Interviewer: The target is an HPt domain-containing protein from Puccinia graminis f. sp. tritici, possibly just one domain of it. The site is a mostly helical surface, and the binder is a nanobody, with numbering sequential along each chain.

The target sequence: MSSGIINSLIIAEIAQHGYDHLESVIRSYLSRSIPTIRELERLVETSEYERLAEEANFLKRIAASMGVTRVHVLSTSIAIQSKSNPLRHEHLQLVQQIRLLQRQNSRAEEELLHILSSRRRR

The starting nanobody: DVQLVESGGGLVHPGGSLRLSCAASGRTRYVRVMGWFRQAPGKDREFVAAINLNSGSTYYADSVQGRFTISRDNDKNSVYLQMNSLKPEDTAVYYCAAALRPTGVRDEVRYLYWGRGTQVTVSS

Co-folded model of the target and the binder:
């Protein structure tokens, strides 16, 4: 069972369509989520909150569809806070949340890559 | 997203040389590592070489160490594989690949983007 990082029921549903499909979905998630988080890190440093909310909402959607639970929760919170016209204290909280988000997505990456390795046909 | 296009494959006699090229386009600013893998008929795809695009550090499979050289041209978003002293065992489809993380460069699963491959045939 996952440690709450990946929703195993969602992974199982995706896997019902075959390993090639599961691999494609996992690779699509990683290829989109990693650059998006790098962009969130940049946008918070430049206080571009409208764009920050847009990128966080994108990450929210793809994390939900992949069952990456902690990334989904954090990206939702970041999107909401970015729209609230953050004050200085709220800005610092956003920076901290994005750093935590990066760590949680890195943990998800390792778990997803492990799934691919353990399910490889060859 | 990132697209990779290989070129330079072909037929060569044992002891000969080839230079493979891989051009990257799209969202390349997030790419940290580019590398080469190869797959011979009936075998698993295997690591050949990689280069960290920021540090310039290079990595090679033991079977090609000393014979192959990976290099980069950041202005052209390209990497090259100079293959010298080619052997029949080097016959394979060679794939260019790209990763967004600088760790685990020998591990195929870390590479999220792949080219279509180019055939290298070393005929004795």
């Amino acid at each position: 069972m996952s440690s709450g990082i990946i929703n195993s029921l969602i992974i199982a549903e995706i896997a019902q369509h075959g390993y090639d499909h599961l691999e494609s979905v996992i690779r699509s998630y990683l290829s989109r989520s990693i650059p998006t988080i790098r962009e969130l890190e940049r946008l918070v440093e430049t206080s571009e909150y409208e764009r920050l909310a847009e990128e966080a909402n994108f990450l929210k959607r793809i994390a939900a569809s992949m069952g990456v639970t902690r990334v989904h929760v954090l990206s939702t919170s970041i999107a909401i806070q970015s729209k609230s016209n953050p004050l200085r204290h709220e800005h610092l909280q956003l920076v901290q949340q994005i750093r935590l988000l990066q760590r949680q997505n890195s943990r998800a990456e390792e778990e997803l890559l492990h799934i691919l390795s353990s399910r490889r046909r060859r | 997203d990132v697209q990779l296009v290989e070129s330079g494959g072909g037929l060569v006699h044992p002891g000969g040389s080839l230079r493979l090229s891989c051009a990257a386009s799209g969202r390349t600013r997030y790419v940290r590592v580019m590398g080469w893998f190869r797959q011979a008929p009936g075998k698993d795809r295997e690591f050949v070489a990689a280069i960290n695009l920021n540090s310039g550090s290079t990595y090679y499979a033991d079977s090609v160490q000393g014979r192959f050289t990976i290099s980069r041209d950041n202005d052209k978003n390209s990497v090259y594989l100079q293959m010298n002293s080619l052997k029949p065992e080097d016959t394979a489809v060679y794939y260019c690949a790209a990763a967004l993380r600088p760790t685990g460069v020998r591990d195929e699963v870390r590479y999220l983007y792949w080219g279509r491959g180019t055939q290298v045939t070393v005929s004795s």

Designer: Every structure and outcome here comes from computation, not from measurement. Each mutant is built on the baseline, the best design so far, and compared with it. All replacements are in the binder.

Interviewer: Arg29 in CDR1 forms a salt bridge with target Glu39 and sits near target Arg42. Arg110 in CDR3 pairs with target Glu110 and rests against target Leu113. Would p.Arg29Ser with p.Arg110Ile make the binder better?

Designer: Probably not; it looks far worse, with no reliable placement on the target. Neither new side chain can form a salt bridge, a likely cost, though I can't apportion the blame.

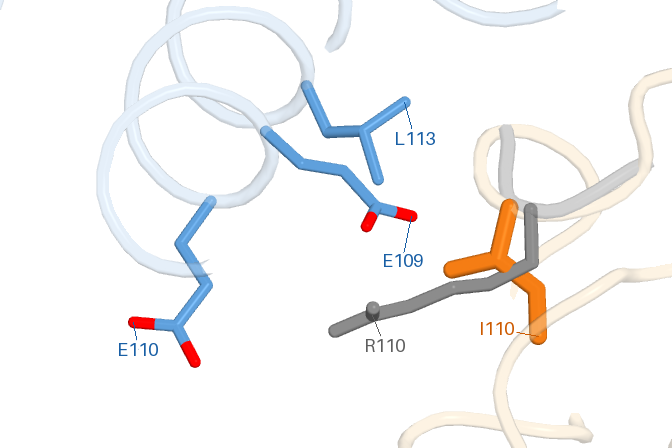
The p.Arg110Ile replacement, old side chain gray and new orange, with target Glu109, Glu110 and Leu113 in blue. The close-ups each come from a single predicted structure, whose polar contacts are dashed; the discussion ignores those that don't recur across predictions.

Interviewer: Tyr30 in CDR1 lies against target Pro35 and Arg38 and hydrogen-bonds to target Glu39. Leu112 in CDR3 touches target Leu30 and Ser31. Tell me if p.Tyr30Phe with p.Leu112Met compromises predicted binding.

Designer: Yes, predicted binding is badly compromised, and the complex is too uncertain to read. Losing the tyrosine hydroxyl could matter, as could trading branched leucine for flexible methionine.

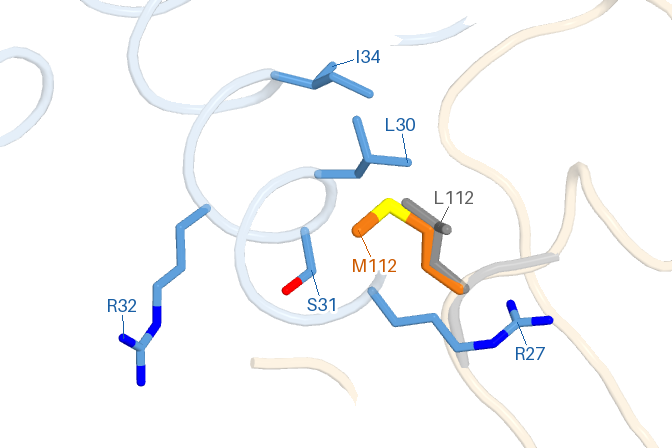
The p.Leu112Met replacement, laid onto the earlier design's pose, with target Arg27, Leu30, Ser31 and Ile34.

Interviewer: In CDR3, Arg101 leans on target Ile34 and forms a salt bridge with target Glu109, while Tyr111 makes a backbone hydrogen bond to target Arg27. Is p.Arg101Lys with p.Tyr111Ile an upgrade?

Designer: No, a large predicted downgrade, without a dependable pose. Lysine keeps the charge but lacks arginine's broad hydrogen-bonding tip, and isoleucine might distort the loop. Either is plausible.

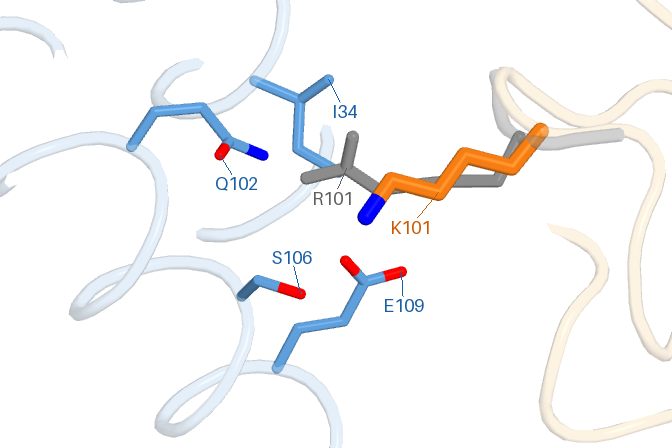
The p.Arg101Lys replacement, laid onto the earlier design's pose, with target Ile34, Ser106 and Glu109.

Interviewer: Arg32 in CDR1 sits close to target Arg38, which is also positive. Glu108 in CDR3 pairs with target Arg120. Would p.Arg32Glu with p.Glu108Asp make the binder better?

Designer: Probably, yes, and both enter the baseline. Glu32 forms a salt bridge with target Arg38, Asp108 keeps the one with target Arg120, and binder Val109 gains a backbone hydrogen bond to target Arg27. Turning repulsion into attraction is a likely explanation, but the shorter acid at 108 may contribute too.

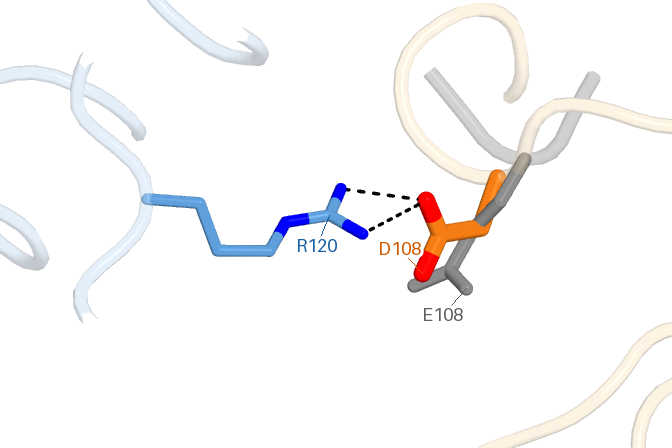
The p.Glu108Asp replacement with target Arg120.

Interviewer: Binder Arg101 still meets target Ile34 and Glu109, and now lies near target Arg38. Binder Leu112 rests on target Leu30 and Ser31. Tell me if p.Arg101Ser with p.Leu112Trp compromises modelled binding.

Designer: Yes, modelled binding suffers greatly, and no convincing arrangement emerges. Serine gives up the salt bridge to target Glu109, and tryptophan may fit poorly in leucine's place.

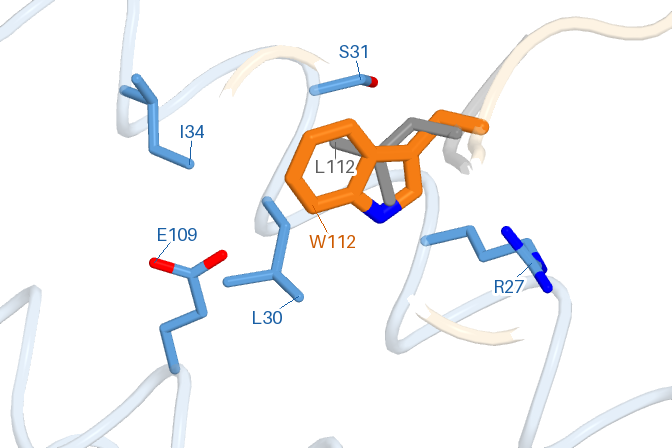
The p.Leu112Trp replacement with target Arg27, Leu30, Ser31, Ile34 and Glu109.

Interviewer: Binder Tyr30 touches target Pro35, Arg38 and Glu39, and Val109 in CDR3 has that backbone bond to target Arg27. Is p.Tyr30Glu with p.Val109Ile an upgrade?

Designer: Yes, a predicted upgrade, so both carry forward. Glu30 keeps the contact with target Pro35 and a backbone hydrogen bond to target Arg38, and adds salt bridges to target Arg38 and Arg42. Ile109 trades its backbone bond for contact with target Leu116, and binder Arg101 gains a hydrogen bond to target Ser106. Better charge matching and new hydrophobic contact could each help.

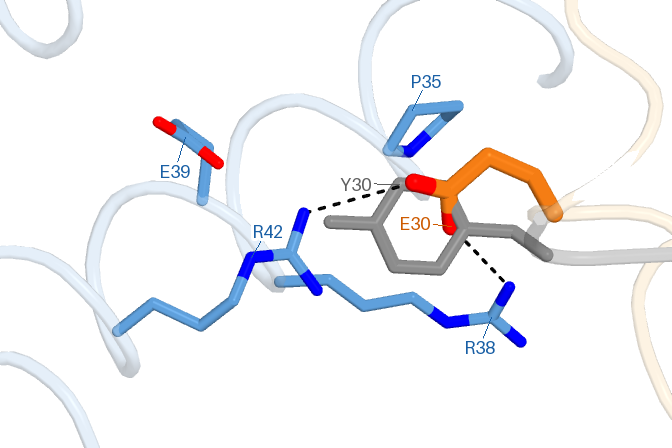
The p.Tyr30Glu replacement with target Pro35, Arg38, Glu39 and Arg42.

Interviewer: Leu100 in CDR3 nestles against target Ile34 and Pro35, with a backbone hydrogen bond to target Arg38. Binder Asp108 pairs with target Arg120. Would p.Leu100Ala with p.Asp108Glu make the binder better?

Designer: Probably not; it looks much worse and can't be placed with confidence. Glutamate at 108 reaches target Arg120 in the starting design, so I suspect the loss of leucine's hydrophobic bulk, though this mutant doesn't isolate it.

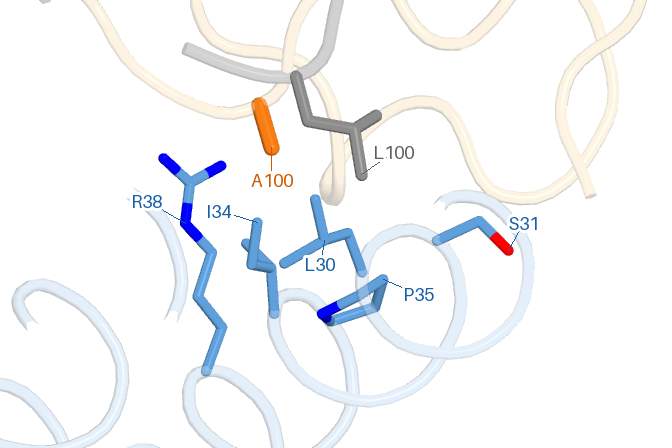
The p.Leu100Ala replacement with target Ile34, Pro35 and Arg38.

Interviewer: Binder Leu100 has those same contacts, while Tyr113 in CDR3 only grazes target Ser31. Tell me if p.Leu100Ala with p.Tyr113Leu compromises expected binding.

Designer: Yes, binding is expected to be far weaker, and again the pose is unsettled. The alanine is common to both mutants, which strengthens the suspicion that a methyl group cannot cover target Ile34 and Pro35.

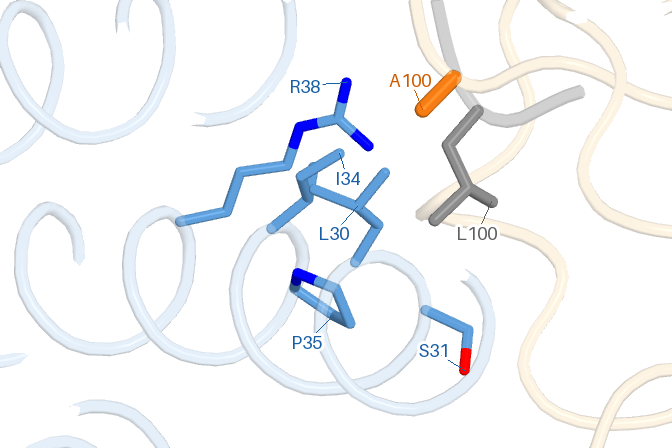
The p.Leu100Ala replacement with target Leu30, Ser31, Ile34, Pro35 and Arg38.

Interviewer: Binder Leu100 covers target Ile34 and Pro35, and binder Leu112 lies across target Arg27, Leu30 and Ser31. Is p.Leu100Val with p.Leu112Val an upgrade?

Designer: No, a steep predicted downgrade, with no trustworthy contacts to inspect. Valine is hydrophobic too, but shorter and branched nearer the backbone, so reach or shape probably matters at one or both positions.

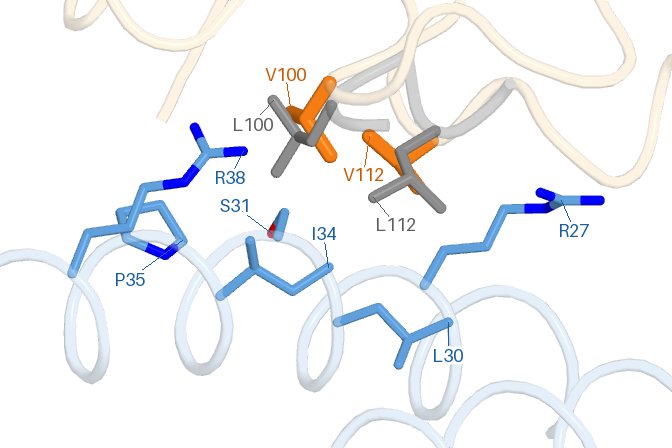
The p.Leu100Val and p.Leu112Val replacements with target Arg27, Leu30, Ser31, Ile34, Pro35 and Arg38.

Interviewer: Binder Asp108 bridges to target Arg120, and binder Leu112 touches target Arg27, Leu30 and Ser31. Would p.Asp108Gly with p.Leu112Tyr make the binder better?

Designer: Probably not; it looks worse. Gly108 loses the salt bridge and merely brushes target Arg27. Tyr112 keeps only target Leu30 of its old partners, and hydrogen-bonds to target Glu109. Binder Arg29 and Glu30 gain packing against target Arg42 and Arg38 respectively, and binder Tyr113 hydrogen-bonds to the backbone of target Ser31. Apparently these gains don't repay the losses.

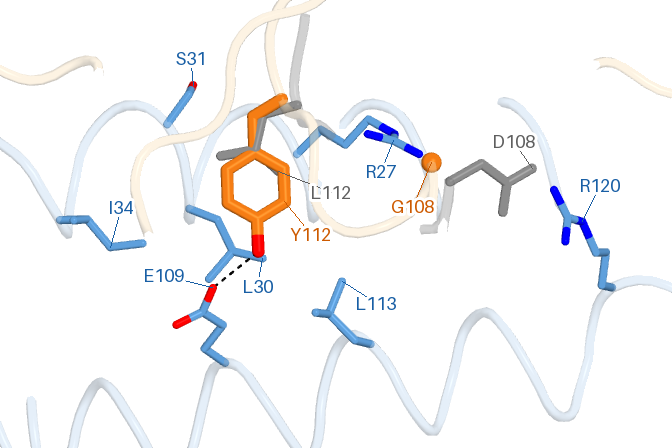
The p.Leu112Tyr and p.Asp108Gly replacements with target Arg27, Leu30, Ser31, Glu109 and Arg120.

Interviewer: Binder Leu100 sits on target Ile34 and Pro35, and binder Tyr113 just reaches target Ser31. Tell me if p.Leu100Gln with p.Tyr113Arg compromises predicted binding.

Designer: Yes, predicted binding falls sharply, and no clear complex emerges. Polar glutamine probably suits that hydrophobic patch poorly, and arginine adds positive charge near an arginine-rich surface.

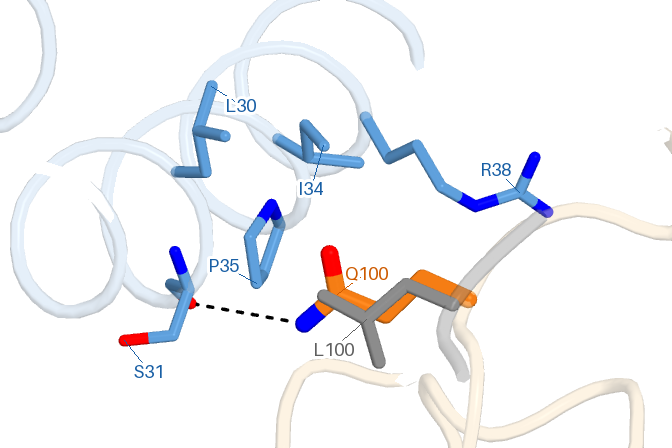
The p.Leu100Gln replacement with target Ile34, Pro35 and Arg38.

Interviewer: In CDR3, Thr103 has no consistent contact with the target, and Ile109 touches target Leu116. Is p.Thr103Ile with p.Ile109Leu an upgrade?

Designer: Yes, a computed upgrade, and this becomes the baseline. Leu109 reaches target Ser117 and Arg120 as well as Leu116, although binder Arg101 loses its hydrogen bond to target Ser106. Leucine's shape may fit this end of the helix better. Ile103 makes no consistent contact either, but could influence the loop indirectly.

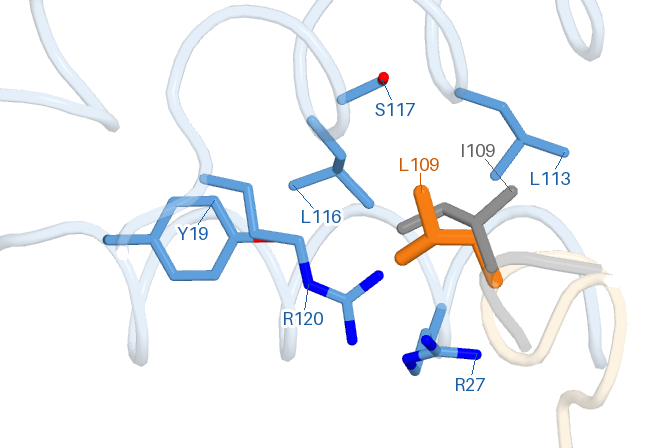
The p.Ile109Leu replacement with target Leu113, Leu116, Ser117 and Arg120.

Interviewer: Binder Tyr111 makes its backbone hydrogen bond to target Arg27, and binder Leu112 rests on target Arg27, Leu30 and Ser31. Would p.Tyr111Ile with p.Leu112Phe make the binder better?

Designer: Probably not; it looks far worse, with no reliable orientation. Reshaping adjacent side chains may disturb how this stretch of CDR3 lies against the helix.

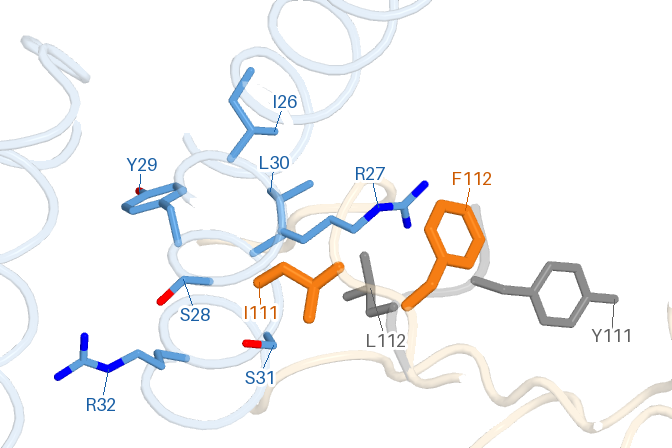
The p.Leu112Phe and p.Tyr111Ile replacements, laid onto the earlier design's pose, with target Arg27, Leu30 and Ser31.

Interviewer: Binder Glu32 pairs with target Arg38. Binder Leu100 makes a backbone bond to that arginine and covers target Ile34 and Pro35. Tell me if p.Glu32Asp with p.Leu100Ile compromises modelled binding.

Designer: Yes, modelled binding is heavily compromised. Yet both new residues keep the same interactions, so the contacts don't explain the drop.

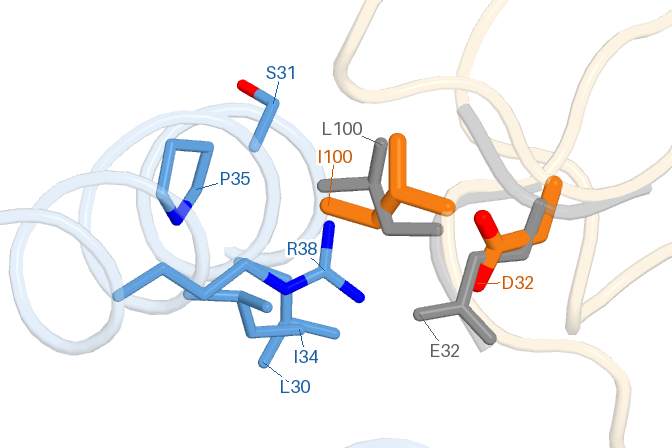
The p.Leu100Ile and p.Glu32Asp replacements with target Ile34, Pro35 and Arg38.

Interviewer: Binder Asp108 pairs with target Arg120, and binder Leu112 meets target Arg27, Leu30 and Ser31. Is p.Asp108Asn with p.Leu112Pro an upgrade?

Designer: No, a major predicted downgrade, with the placement left uncertain. Asparagine lacks the charge for a salt bridge, and proline restricts the backbone, so either could be responsible.

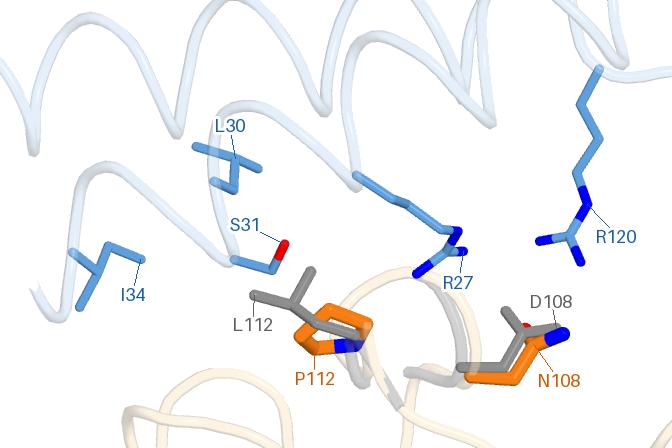
The p.Leu112Pro and p.Asp108Asn replacements, laid onto the earlier design's pose, with target Arg27, Leu30, Ser31 and Arg120.

Interviewer: Which design comes out best?

Designer: The one carrying p.Tyr30Glu, p.Arg32Glu, p.Thr103Ile, p.Glu108Asp and p.Val109Leu relative to the start. It is predicted to be far better than the starting nanobody, with moderate confidence in its interface.

Its sequence: DVQLVESGGGLVHPGGSLRLSCAASGRTREVEVMGWFRQAPGKDREFVAAINLNSGSTYYADSVQGRFTISRDNDKNSVYLQMNSLKPEDTAVYYCAAALRPIGVRDDLRYLYWGRGTQVTVSS

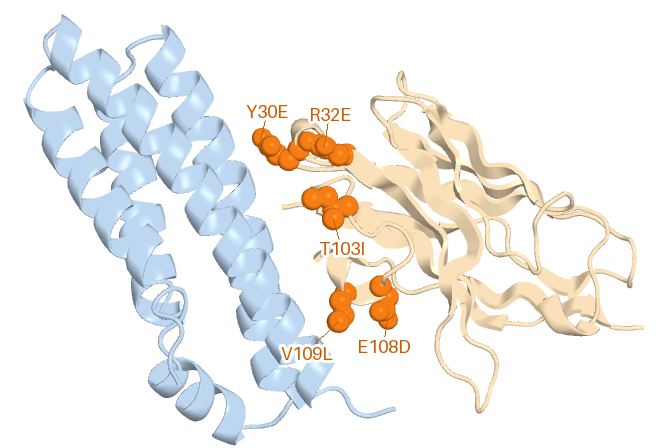
The whole final complex, target pale blue and binder pale orange, with side chains that differ from the start as orange spheres.

Interviewer: So what does this target want from a binder?

Designer: The predictions favor matched charges around well-fitted leucines. That means glutamates at binder positions 30 and 32, facing the patch formed by target Arg38 and Arg42, and aspartate at 108 for target Arg120. Binder Arg101 and Arg110 answer the acidic patch of target Glu109 and Glu110, and the binder's framework Asp44 pairs with target Arg122. Leucine is favored at binder 100 against target Ile34 and Pro35, at 109 against target Leu116, Ser117 and Arg120, and at 112 against target Arg27, Leu30 and Ser31, with the flanking binder tyrosines left intact.

The replacements all come in pairs, so advice on any single position is an inference. Still, the predictions argue against a positive charge at binder 32, against giving up the salt bridges at 101, 108 and 110, and against replacing binder Leu100 or Leu112, even with similar hydrophobic residues.